A minibinder for a spore coat protein U/FanG domain

The target is a spore coat protein U/FanG domain-containing protein from Pseudomonadota: MSGIINLACTSKRNWLLPWIITLFFTFMGYQSRACTINITSVNFGSYDLFSNAASDSTGNIDVNCPSGVGYTIGLSAGNGSYEQRGMSNGTHTLNYNLYTAANREFVWEDATTSGAKVSGSGTGMNINHVVYGRIPPRQNVRAGSYSDTVNLIINF

The starting design is an 88-residue minibinder: MTITLDADVLANDDAKAIIYDKDGNEYSGKQEWNDDIEKQILRIDEDYYPYLKNASDGDEIELINSDGDEFTVRVFKSDDGTVYVYEL

In silico complex, binder last:
Amino acid sequence: MSGIINLACTSKRNWLLPWIITLFFTFMGYQSRACTINITSVNFGSYDLFSNAASDSTGNIDVNCPSGVGYTIGLSAGNGSYEQRGMSNGTHTLNYNLYTAANREFVWEDATTSGAKVSGSGTGMNINHVVYGRIPPRQNVRAGSYSDTVNLIINF
Amino acid sequence: MTITLDADVLANDDAKAIIYDKDGNEYSGKQEWNDDIEKQILRIDEDYYPYLKNASDGDEIELINSDGDEFTVRVFKSDDGTVYVYEL
Repeated sequence: MSGIINLACTSKRNWLLPWIITLFFTFMGYQSRACTINITSVNFGSYDLFSNAASDSTGNIDVNCPSGVGYTIGLSAGNGSYEQRGMSNGTHTLNYNLYTAANREFVWEDATTSGAKVSGSGTGMNINHVVYGRIPPRQNVRAGSYSDTVNLIINF
Repeated sequence: MTITLDADVLANDDAKAIIYDKDGNEYSGKQEWNDDIEKQILRIDEDYYPYLKNASDGDEIELINSDGDEFTVRVFKSDDGTVYVYEL
């Protein structure tokens, strides 16, 4: 009967098409994309003890997340506190801080505090978040190289 | 994954600082650390400081920075006659 052969051929082709579509949806469902993050350090250049001007600089946190992915960026205290971060040369500490905005009104803190943090939402493109740094003037510290390392914590 | 951000600065011990007295005389010199007094000091260049060269060790003098702000320094004078100042 030609109907049995036609049903087998039709079923075979139709079964392959559903399997191809199912496999396509399965691969679409397994596709995941992590966020990418790129950092530029806050380099203050040089510090002059005898100036009354604060030493201001900036760094960058560049975030690329999929569209609609919300996030919050925290910065740890490093070796100091949120009230007063410190860069070290091994024996001396030069006080500084990191802020969420150019007016340097709010210290950039982490999720363990009620302090300021920076939030964003992914667009599938790079989003730049500026880190605003300040070294207060007139600190009596030994000459040399000073540094601090803070943890970046991103929460989704 | 732990991601970090660094902050860096060079407190330059070769930096030249320029300061003024109340009469507008300019003083300049190299910054350095002094272990005995535990202060960053300014070694005053001899050519710029006939007034400070004659100062006594331990004198407290009001000077003016490049921003026009007054500050108090103490004079430290080494055995070879070199004059240093540091902020109190």

The site is formed mainly by target strands and their adjoining loops. The binder's first strand hydrogen-bonds to target backbone along Val42 to Tyr47 and Gly144 to Leu152, resting alternate side chains on largely hydrophobic residues. Other parts of the binder meet the target loops around Phe50 and Arg142.

All structures and binding outcomes here are computed, and none has been checked by experiment. Each candidate is made from the template, the best design so far, which is initially the starting design.

The first candidate carries E38N, D67Y and D69Q. Binder Glu38 bonds through its backbone to target Asn140, while both aspartates hydrogen-bond to target Asn52. Calculations indicate that the set is neutral toward complex formation, so the template stays. The backbone bond survives, Gln69 rests on target Asn52, and Tyr67 only grazes that loop. The lost aspartate bonds appear dispensable, or their loss is offset.

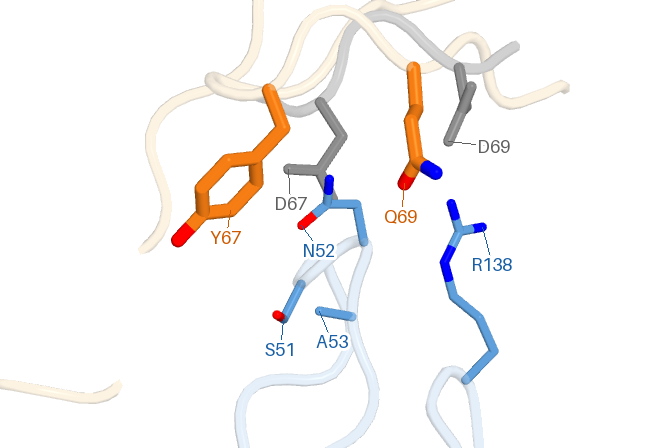
D67Y and D69Q near target Ser51, Asn52 and Arg138, with old side chains gray, new ones orange and target residues blue. Throughout, dashed lines are the polar contacts of just the one model drawn; only those that persist from model to model count as bonds in the text.

Next come N12W and Q40L. Asn12, in a binder loop, brushes target Tyr47 and Ala143, and binder Gln40 touches target Leu49 and bonds to Asn140 and the Ala143 backbone. The pair is predicted to be unfavorable for binding. Trp12 finds no lasting partner, and Leu40 touches target Ala143 without the hydrogen bond. Losing that bond may be the cost, although the tryptophan could share the blame.

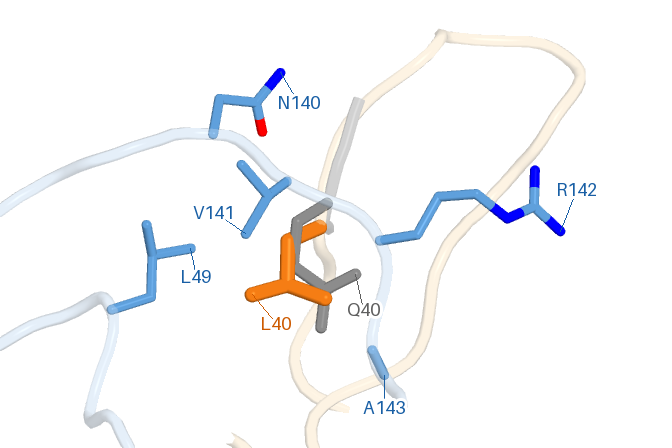
Q40L beside target Leu49, Asn140 and Ala143.

A7Q, L10Y and A11L all fall in the binder's first strand. Ala7 lies against target Met87 and Tyr96, Leu10 against target Gly144, and Ala11 against target Ala143 and Tyr146. After these changes, the binder is expected to bind more loosely. No reliable pose emerges, so the cause is uncertain, but a longer, polar glutamine may fit poorly in the space an alanine fills.

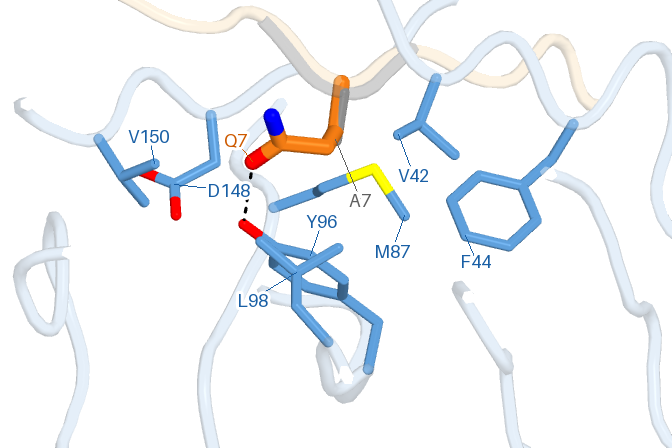
A7Q among target Phe44, Met87 and Tyr96.

Another candidate combines L5H, A11W and N12L. Binder Leu5 sits among target Ile39, Ile61 and Val150, while the binder's Ala11 and Asn12 lie by target Ala143. Predicted binding strength seems lower than for the template, and the complex cannot be modelled with confidence. Polar histidine among aliphatic side chains is one plausible penalty, and the bulk of tryptophan another.

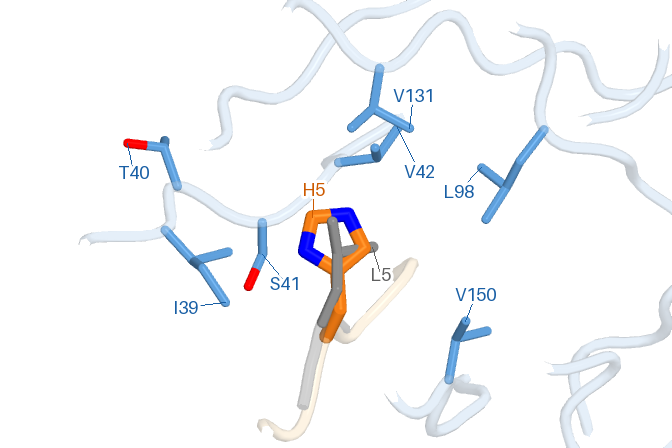
L5H near target Ile39, Val42 and Val150.

D8G, A11L and S56K follow. Binder Asp8 pairs with the backbone of target Val42 and Phe44, Ala11 meets target Ala143 and Tyr146, and Ser56 has no steady contact. The modelled grip on the target neither tightens nor loosens, and the template is kept. Gly8 preserves the pairing and Leu11 adds target Tyr47 and Val141, but binder Ala7, Val9 and Trp33 each lose some packing. Gains and losses may cancel.

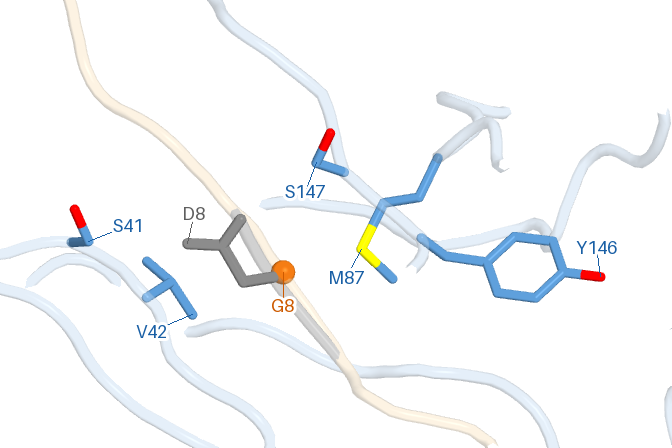
D8G near target Ser41, Val42 and Tyr146.

The next changes are D6F, V9L and D13F. Binder Asp6 bonds to target Val42 and Thr149, Val9 nestles among target residues including Phe44, Tyr47 and Ile135, and Asp13 touches target Ala143. In predicted binding, the advantage goes to the template. The pose is too uncertain to single out a cause, though two large aromatic groups in place of aspartates might disturb how the strand seats.

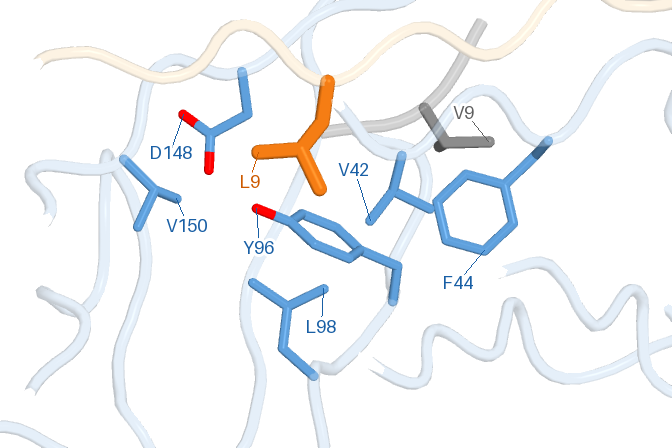
V9L near target Phe44, Tyr96 and Leu98, with the old binder laid onto the new pose.

D6I and E87D alter two acidic binder residues: Asp6, which hydrogen-bonds to target Thr149, and Glu87, which forms a salt bridge with target Arg138. Calculations indicate no real effect on complex formation, and neither change is kept. Ile6 loses the threonine bond but pairs with the backbone of target Phe44 as well as Val42. Asp87 keeps the bridge, suggesting that either acid can reach.

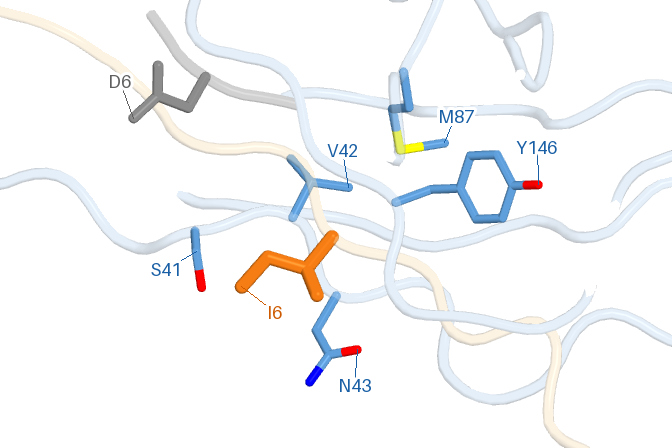
D6I near target Val42 and Asn43, with the old binder superimposed on the new pose.

W33H, D35A and F71Y come together. Binder Trp33 covers target His92, Val141 and Arg142, Asp35 forms a salt bridge with that arginine, and binder Phe71 lies on target Phe50 and Arg138. The combination is computed to be strongly unfavorable for binding and gives no dependable pose. Shrinking the aromatic surface while removing the nearby charge plausibly weakens the hold on the Arg142 loop, though no change is tested alone.

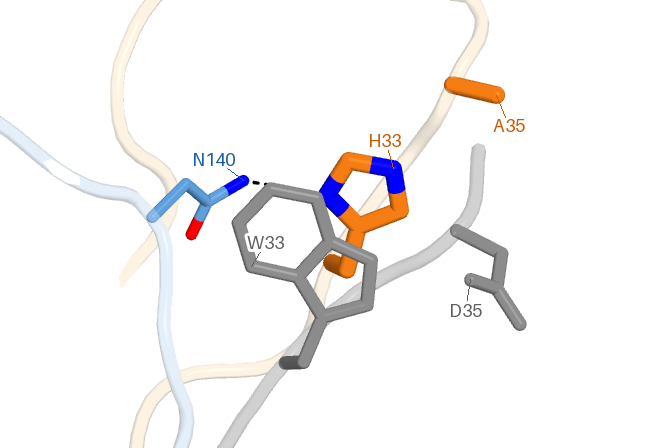
W33H and D35A near target Asn140, with the old binder laid onto the new pose.

V9N and L10A affect neighbors in the binder's first strand. Val9 occupies the hydrophobic patch around target Phe44 and Ile135, and Leu10 touches target Gly144. After the changes, the model suggests looser binding, with no trustworthy placement. Burying an amide in that patch would probably be costly, and trimming Leu10 may contribute.

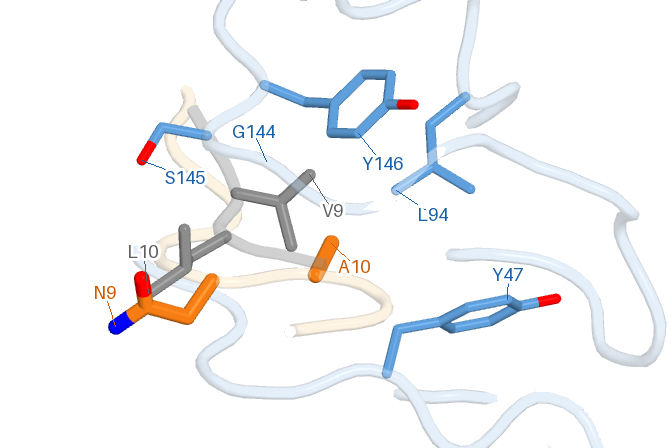
V9N and L10A near target Tyr47, Gly144 and Tyr146, with the old binder overlaid on the new pose.

I3L, V9L and I19L each introduce leucine. Binder Ile3 touches target Ile37, Ile39 and Leu152, Val9 sits in the patch just described, and Ile19 makes no steady contact. Predicted binding strength seems higher than for the template, and this candidate replaces it. Leu3 keeps both target isoleucines, Leu9 trades target Phe44 and Ser46 for Leu94 and Tyr146, and Leu19 reaches target Phe50. Better hydrophobic fit is a likely reason, but the credit cannot be divided, and V9L also appeared in an earlier losing set.

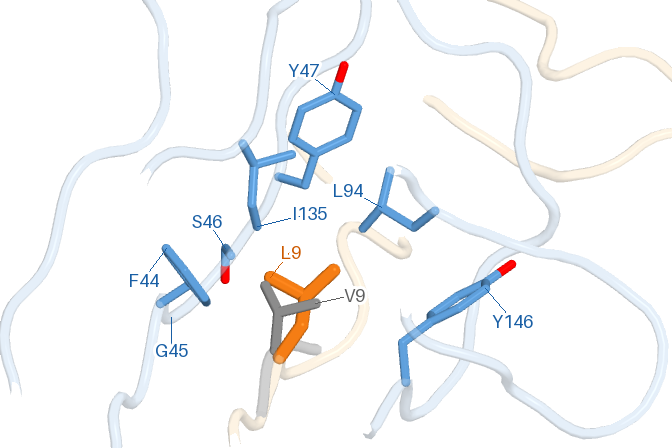
V9L among target Tyr47, Leu94, Ile135 and Tyr146.

The new template receives L3Y, N12I and L42Y. Binder Leu3 rests on target Ile37 and Ile39, Asn12 skims target Ala143, and Leu42 meets target Phe50. The modelled grip loosens sharply, and the binder's position becomes uncertain. Tyrosine may be too bulky or polar for one or both leucine sites.

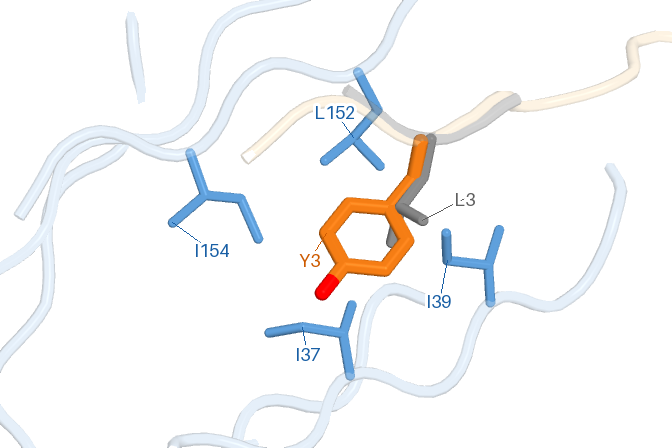
L3Y beside target Ile37, Ile39 and Leu152.

A7M and W33D replace binder Ala7, which touches target Tyr96, and Trp33, which lies along target Asn140 to Arg142. In predicted binding, the template holds a large advantage, and no reliable contacts can be read. Both positions have now been altered in two losing sets each, consistent with a need for a small residue at 7 and a broad ring at 33.

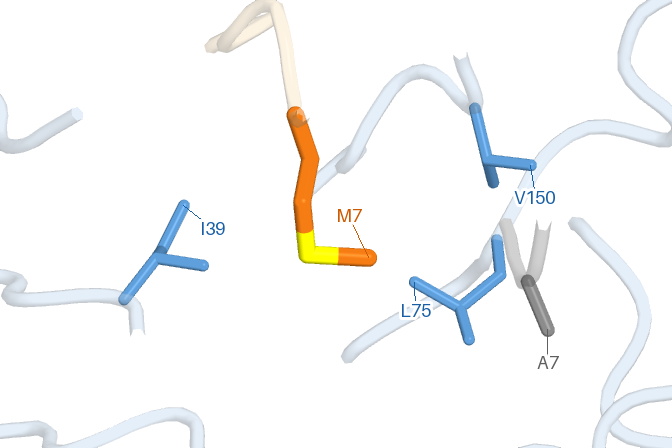
A7M near target Ile39, Leu75 and Val150, with the old binder laid onto the new pose.

E38D and L42M involve binder Glu38, whose backbone bonds to target Asn140, and Leu42, which touches target Phe50. Calculations indicate that the pair disfavors complex formation. Both new residues keep those contacts, but binder Gln31 loses target Asp48 and Phe50, and binder Asp69 loses a bond to target Asn52. The penalty may therefore be an indirect shift along this loop.

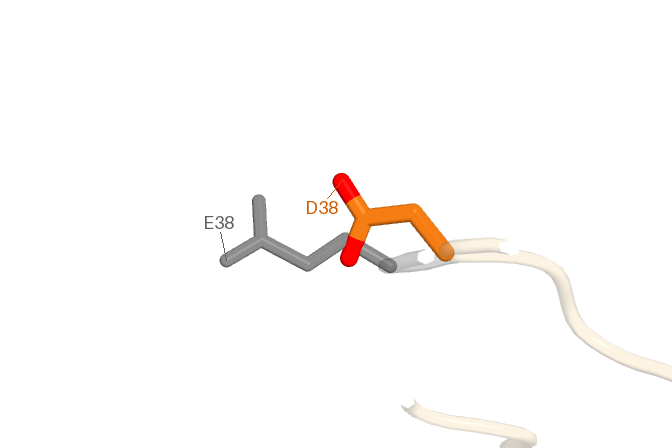
E38D, with no target residue close enough to be drawn.

M1E and N65L act on binder Met1, which touches target Ile37 and Ile154, and Asn65, which bonds to the backbone of target Phe50. The pair is predicted to be unfavorable for binding. Glu1 gains a backbone bond to target Leu152 but loses Ile154, Leu65 swaps its hydrogen bond for packing, and binder Asp69 loses contacts with target Asn52. Either a charge on a hydrophobic surface or the lost polar bonds could be responsible.

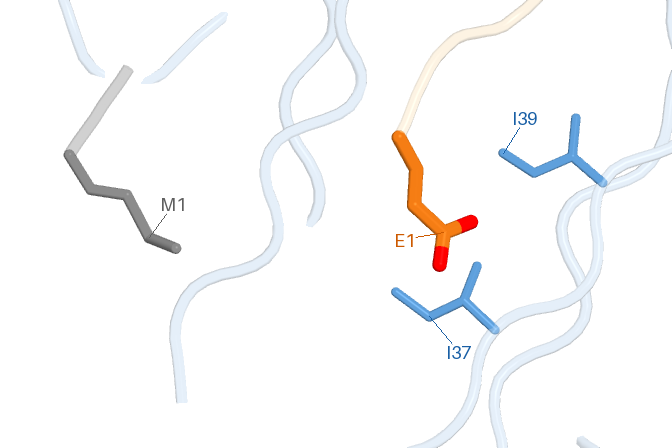
M1E near target Ile37 and Ile39, with the old binder superimposed on the new pose.

D8G and A11L return, now on the leucine-bearing template and without S56K. Binder Asp8 pairs with the backbone of target Val42 and Phe44, and Ala11 touches target Ala143. After these changes, the binder is expected to bind much more tightly, and it becomes the template. Gly8 keeps the pairing while Leu11 adds target Tyr47 and Tyr146, which may improve hydrophobic burial. Similar contacts brought no gain earlier, however, so they do not explain the difference, which could stem from the three leucines or from retaining Ser56.

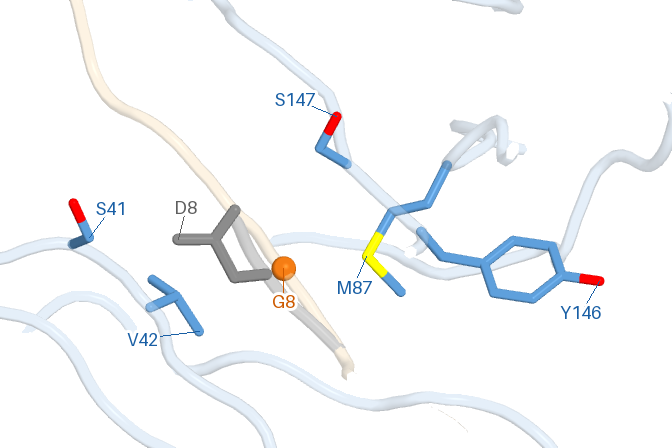
D8G beside target Val42, Met87 and Tyr146.

The best design overall, predicted to bind far better than the start, carries I3L, D8G, V9L, A11L and I19L: MTLTLDAGLLLNDDAKAILYDKDGNEYSGKQEWNDDIEKQILRIDEDYYPYLKNASDGDEIELINSDGDEFTVRVFKSDDGTVYVYEL

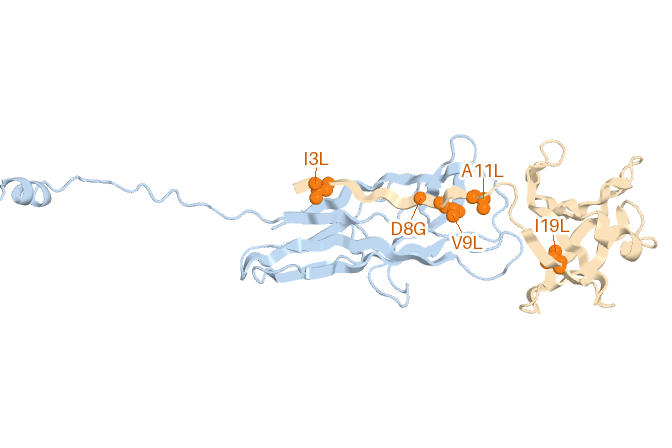
The final complex, with the target pale blue, the binder pale orange and side chains that differ from the start as orange spheres.

For this target, the predictions favor a binder strand that pairs with target backbone on both sides and presents aliphatic side chains: leucine at 3, 5, 9 and 11, with a small alanine at 7. Glycine at 8 accompanies Leu11, a pair whose benefit depends on the rest of the sequence. Sets that put polar or large aromatic residues at the strand's odd positions fare worse.

Beyond the strand, the favored design surrounds target Phe50 with the binder's hydrophobic Leu19, Leu42 and Phe71. It keeps binder Trp33 on the target's Arg142 loop, acids at binder positions 35 and 87 opposite target Arg142 and Arg138, and the binder amides Gln40 and Asn65 bonded to target backbone. The steepest predicted losses come with sets that remove Trp33 or place tyrosine at 3 and 42, making these the first things to avoid, although every preference here is inferred from changes made in groups.